Q: The target is the sigma 54 modulation protein / S30EA ribosomal protein from Planctomycetaceae, possibly just one domain of it: MTITFTDRNQLLTHQLKQLCERRLEYALSRFQSMIKSIEFSVSDLNGPRGGIDKACRVRIRHRTGHVIVNHKHEDLAVCISKIAEKASRALSRKRSRSQKFNRTRHTDLIET

The starting design is a 71-residue minibinder: MTEEEYEEFLRRAKERLRAKYGDEFIAQNEKFARNGGIDEDDEGYIPALDAATDHLFEHGDVEAALAILDQ

Co-folded model of the target and the binder:
Amino acid sequence: MTITFTDRNQLLTHQLKQLCERRLEYALSRFQSMIKSIEFSVSDLNGPRGGIDKACRVRIRHRTGHVIVNHKHEDLAVCISKIAEKASRALSRKRSRSQKFNRTRHTDLIET
Amino acid sequence: MTEEEYEEFLRRAKERLRAKYGDEFIAQNEKFARNGGIDEDDEGYIPALDAATDHLFEHGDVEAALAILDQ
């Protein structure tokens, strides 16, 4: 699965990009046949209070729509892990909705 | 962009969207964003917010991103 990165502040080292790919592949592998593209964006938040200074966003374009996840943290590795967890949860909701709908539609063709 | 600019973007965007969509709709958007991200099929999905936030991450320009919400 191919990930496109938008990293305006050049925050993602090669190792962090590899980590992002590894985490998203692990978290999303069971949905891989339905995923068209993944876009990962990161920005530096130079705030006066220290701590939380990275914002991360992922968009997953899926056969039946897309999922958007955001997370802020001081550590990009933590952002990446949280993004993967949230994305997996959102895709699980999407798949469960689809499976329930397909079972309901087995004898009922009202949709379209 | 600074954290203050990012939070200001979120605050101003939310004000505009509440006027357009109502408080309950925005609350649903925030609920899904907090709990696992936004699916296009979820109640509370807002394409203009999605597009504005993408622009913000790509360019870092709060006013340009907010202008997308006004379209």

How does it sit?

A: Every structure and outcome here is computed, not measured. The binder's short strand pairs with the target's strand around H66 and I68. Binder D39, D41 and D42 form salt bridges with a basic target helix bearing R93, K94 and R97. Binder F57 lies across the target's sheet, and Y6 rests against target L45 and K72.

Q: Is the variant with D39V and E40Q an improvement or a regression?

A: A large predicted improvement, and it becomes the baseline. Binder residue 39 trades salt bridges to target K94 and R97 for contact with V69, while residue 40's backbone pairing moves from target H66 to I68. In the shifted pose, binder F32 gains target R89 and A90. Valine suits strands and may favor this alignment, but neither swap is tested alone.

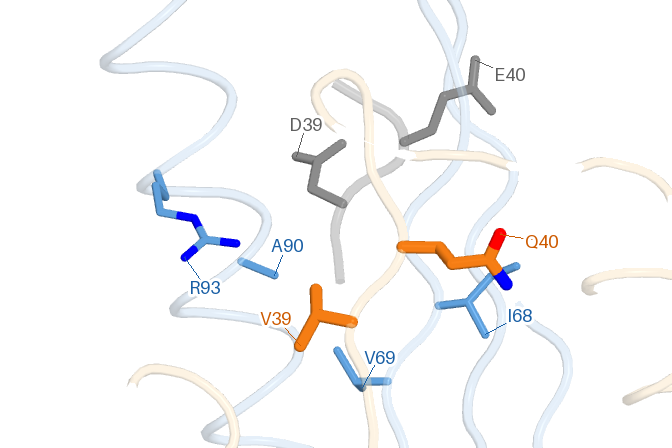
D39V and E40Q near target I68, V69, A90 and R93, with the old binder laid onto the new pose; old side chains are gray, new ones orange and target residues blue. Dashes in these pictures mark polar contacts in a single prediction; the text goes by what most predictions agree on, which may be fewer bonds.

Q: What happens to binding with D41K?

A: It is predicted to weaken greatly. The binder's loop loses its salt bridge to target R93, and binder F32 leaves target R89 and A90. The basic helix probably repels lysine.

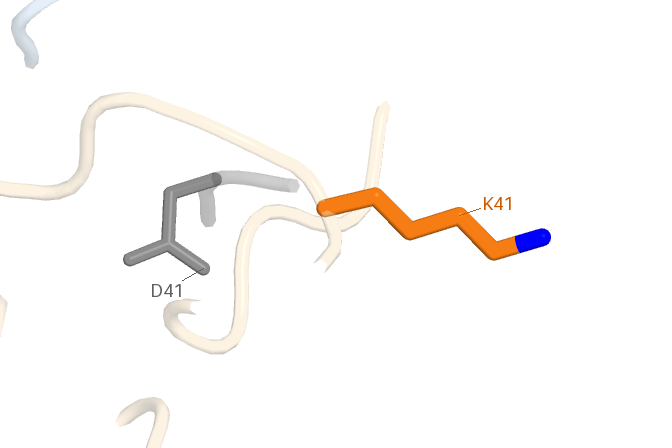
D41K, with the old binder laid onto the new pose and no target residue close enough to draw.

Q: Do M1F and D42A make a better binder?

A: No, a far poorer one in the prediction. Binder F1 adds target S43 to its L45 contact, but A42 cannot keep the salt bridge to target K94. The lost charge is a plausible cause, though the pair leaves that open.

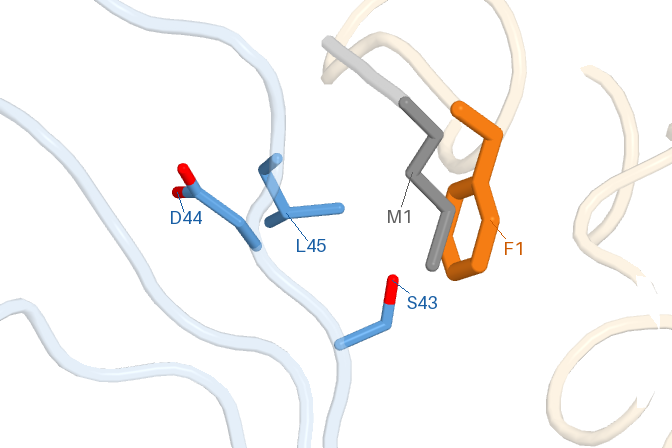
M1F beside target S43, D44 and L45.

Q: Is Y45F with F57M an improvement on the baseline?

A: No, a big predicted step backward, with no reliable docking. Binder Y45 lies against target H66 and I68, and F57 covers the sheet at target S41 to S43 and A55 to R57. Losing the hydroxyl, the flat ring or both could be responsible.

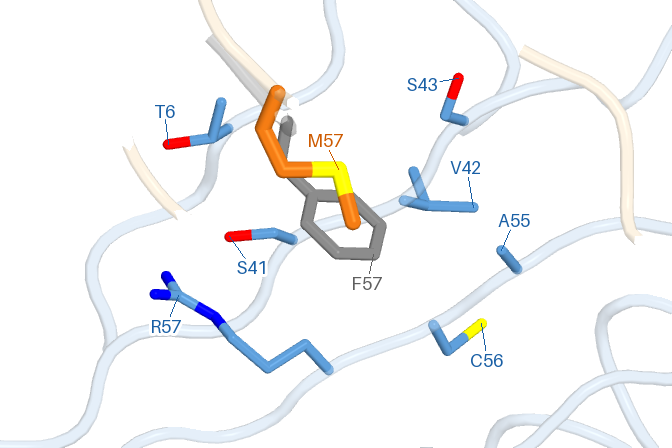
F57M, laid onto the earlier pose, by target S41, V42, S43, A55, C56 and R57.

Q: Suppose E3N and I38W are present. Is the binder poorer?

A: Yes, the prediction is poorer. At binder position 3, a salt bridge to target K72 becomes a hydrogen bond. Binder W38 gains backbone pairing with target I68, but F32 loses its hydrogen bond to target R89 and its contact with R93. The bulky tryptophan may disturb that seating.

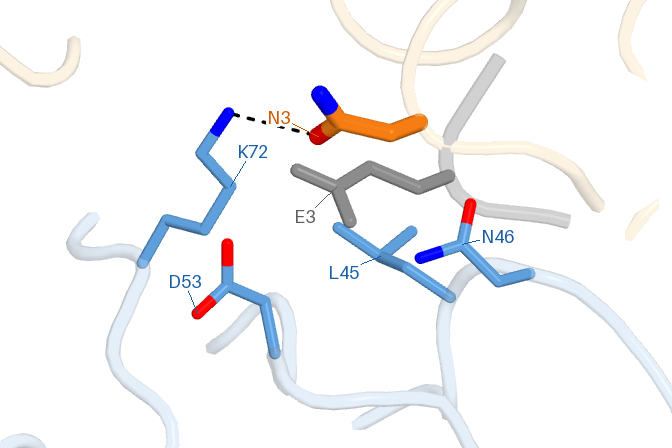
E3N among target L45, N46, D53 and K72.

Q: Would L56F help or hurt?

A: It is predicted to hurt badly, leaving the binder's placement uncertain. Binder L56 only grazes target R8, so contacts don't explain this. The larger ring might disrupt the binder's own fold.

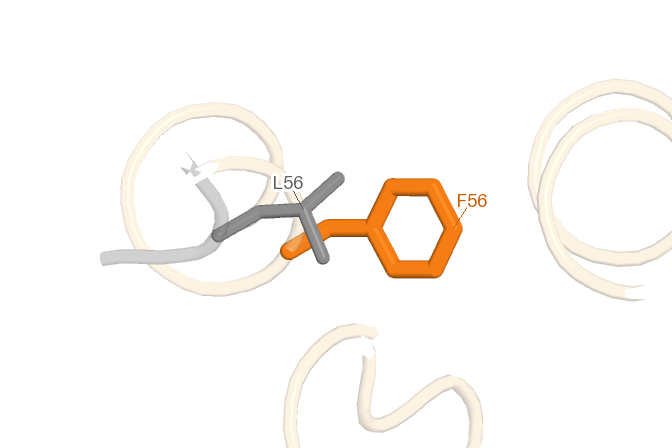
L56F, with no target residue close enough to draw.

Q: Is E3L an improvement or a regression?

A: A predicted improvement, and the new baseline. Glutamate in the binder's first helix pairs with target K72 but also sits near the like-charged D53. Leucine nestles against target L45 and K72, so nonpolar contact without that repulsion seems worth more than the salt bridge.

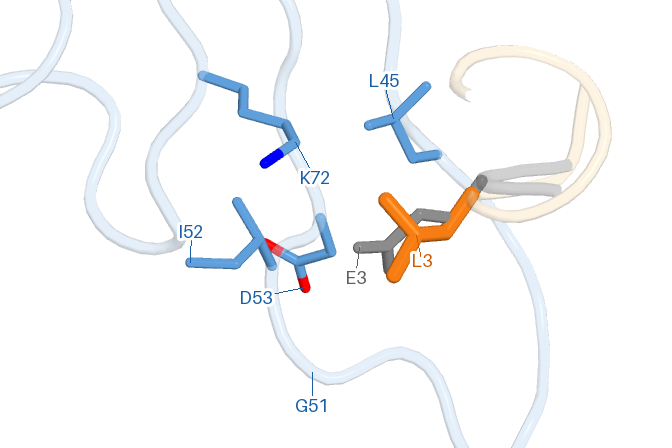
E3L among target L45, D53 and K72.

Q: What does Y6S do to binding?

A: Predicted binding falls sharply, and no dependable pose emerges. Binder Y6 spans target L45, A55 and K72, a patch that serine is probably too small to cover.

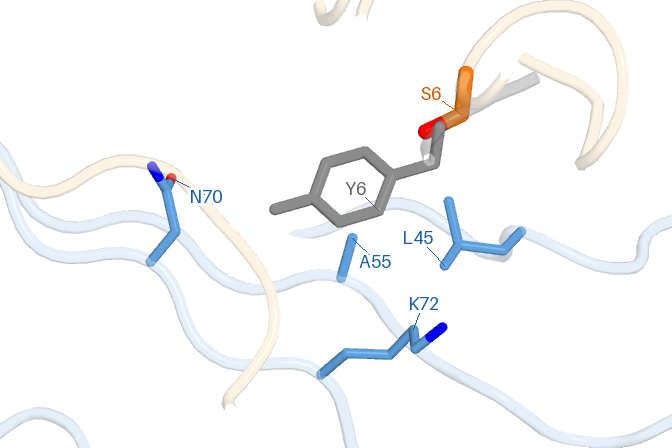
Y6S near target L45, A55, N70 and K72.

Q: Is the version with T2S and R34Y the better binder?

A: No, it is predicted to be much worse. Binder position 2 makes little contact either way. Binder Y34 exchanges arginine's like-charge contact with target R89 for one with H71. However, binder F32 loses its hydrogen bond to R89 and D41 its salt bridge to target R97, which may outweigh the relief.

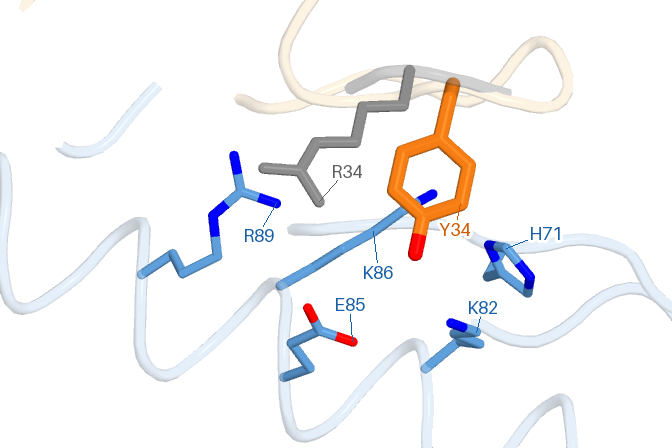
R34Y near target H71, K86 and R89.

Q: Do E43V and E58H improve on the baseline?

A: Yes, they are a predicted improvement, and both carry forward. Binder V43 still touches target R97, without the salt bridge, while H58 in the last helix settles against target T6, which glutamate only brushes. Binder D50 gains contact with target R59 as D54 loses its bridge there. The closer fit at T6 may help, but the credit can't be divided.

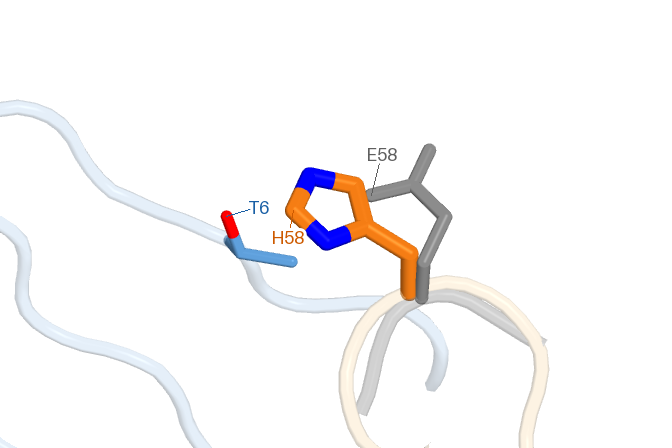
E58H beside target T6.

Q: Suppose the binder has D41E. Does it bind less well?

A: Yes, far less well by prediction. Glutamate keeps the salt bridges to target R93 and R97, but binder D42 and V43 lose R97, and F32 loses its hydrogen bond to target R89. The extra carbon seems to displace the loop, so charge alone is not enough.

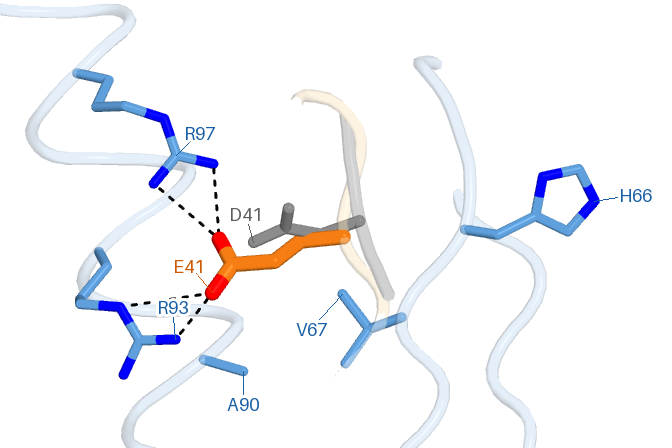
D41E near target H66, V67, A90, R93 and R97.

Q: Would F32R with F57E help or hurt?

A: The modelled interaction suffers heavily, with no convincing arrangement. Binder F32 lies along target R89, A90 and R93, where arginine would meet like charges, and E57 puts a charge where a ring covers the target's sheet. Either could be enough.

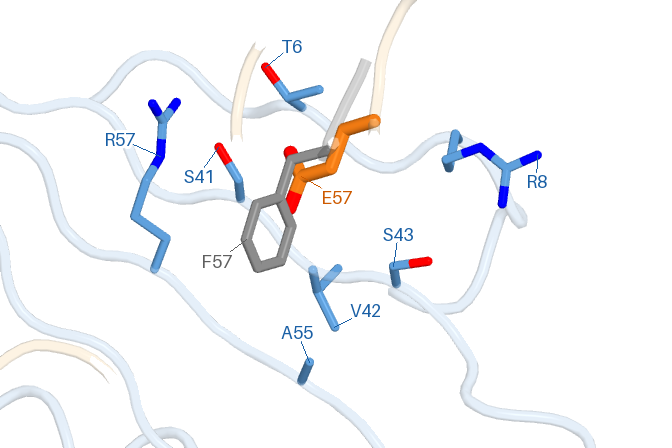
F57E, laid onto the earlier pose, by target S41, V42, S43, A55 and R57.

Q: Is L3I with F57E an improvement or a regression?

A: A large predicted regression, again without a trustworthy pose. Isoleucine keeps binder position 3 nonpolar, so losing the ring at 57 is the likelier cause, although isoleucine's branching could also fit target L45 and K72 poorly.

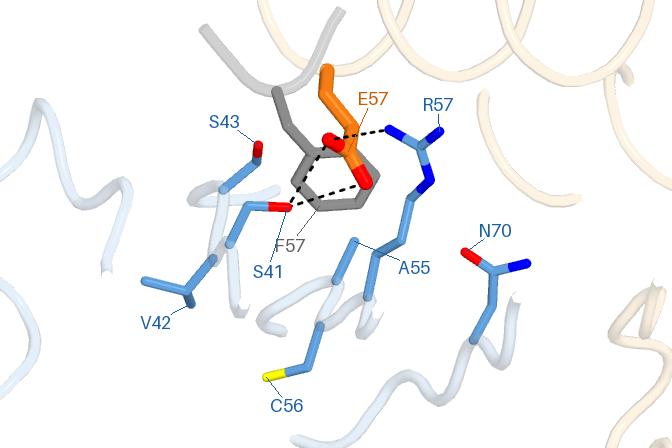
F57E near target S41, V42, S43, A55, R57 and N70.

Q: What happens with G37S?

A: Predicted binding gets weaker. Glycine in the binder's loop hardly reaches target N70, whereas serine hydrogen-bonds to its backbone and to K86. Yet binder Q40 loses its packing against target I68. The approach to the strand may need glycine's flexibility.

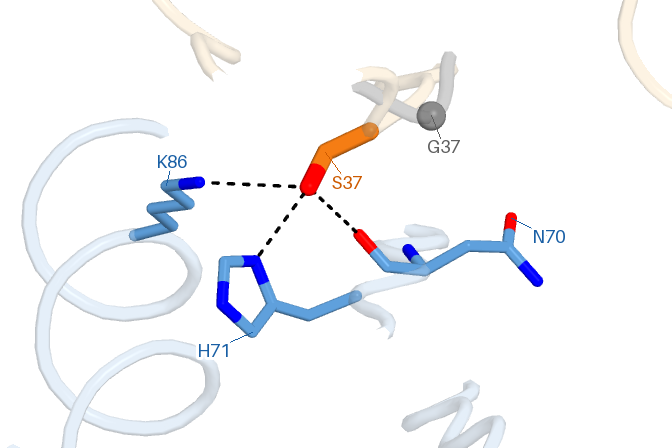
G37S beside target N70, H71 and K86.

Q: Do V39D and D50S give a better binder?

A: No, a much poorer one is expected. Binder D39 regains target K94 and R97, the strand slides back to its starting alignment, and binder F32 loses target R89. Binder S50 hydrogen-bonds to target R57 and R59 but gives up the R59 salt bridge. The slide suggests that residue 39 sets the alignment, though D50S may share the cost.

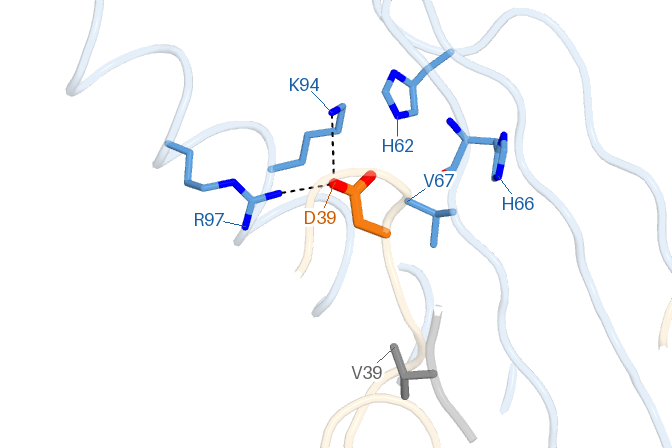
V39D near target V67, K94 and R97, with the old binder laid onto the new pose.

Q: Is F32M with D41S an improvement?

A: No, a major predicted setback. Binder M32 keeps target R93 but loses R89 and A90, and S41 forfeits the salt bridges to target R93 and R97. Both probably loosen the hold on that helix.

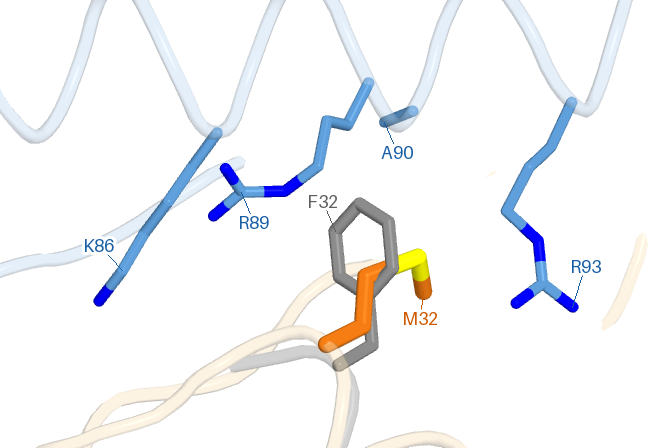
F32M near target K86, R89, A90 and R93.

Q: Which design is best overall?

A: The one carrying E3L, D39V, E40Q, E43V and E58H, predicted to bind far better than the start: MTLEEYEEFLRRAKERLRAKYGDEFIAQNEKFARNGGIVQDDVGYIPALDAATDHLFHHGDVEAALAILDQ

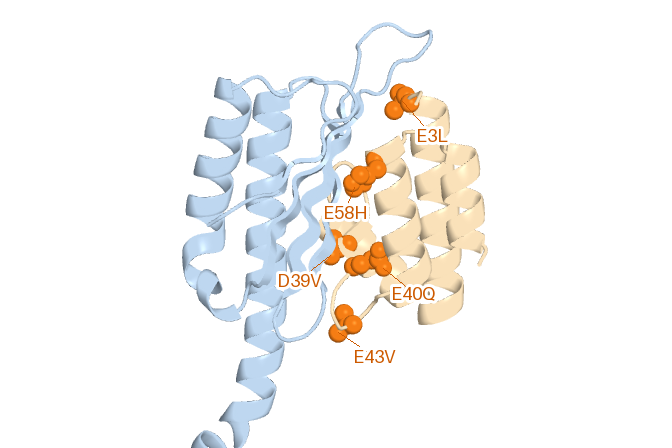
The final complex, with the target pale blue, the binder pale orange and side chains that differ from the start as orange spheres.

Q: What does this target want from a binder?

A: The predictions favor leucine at binder position 3 and tyrosine at 6, against target L45 and K72. They favor phenylalanine at 57 on the sheet and at 32 on the basic helix, though those two are only changed alongside other swaps. Binder V39 and Q40 together suit the strand alignment at target I68 and V69, and V43 with H58 is also preferred.

For the target's R93, K94 and R97, the predictions favor aspartate at binder 41 and probably 42, with binder D50 facing target R59. They argue against lengthening or reversing the charge at 41, shrinking Y6, and enlarging G37 or L56. Extra polar contacts are no gain in themselves when they unsettle the packing around them.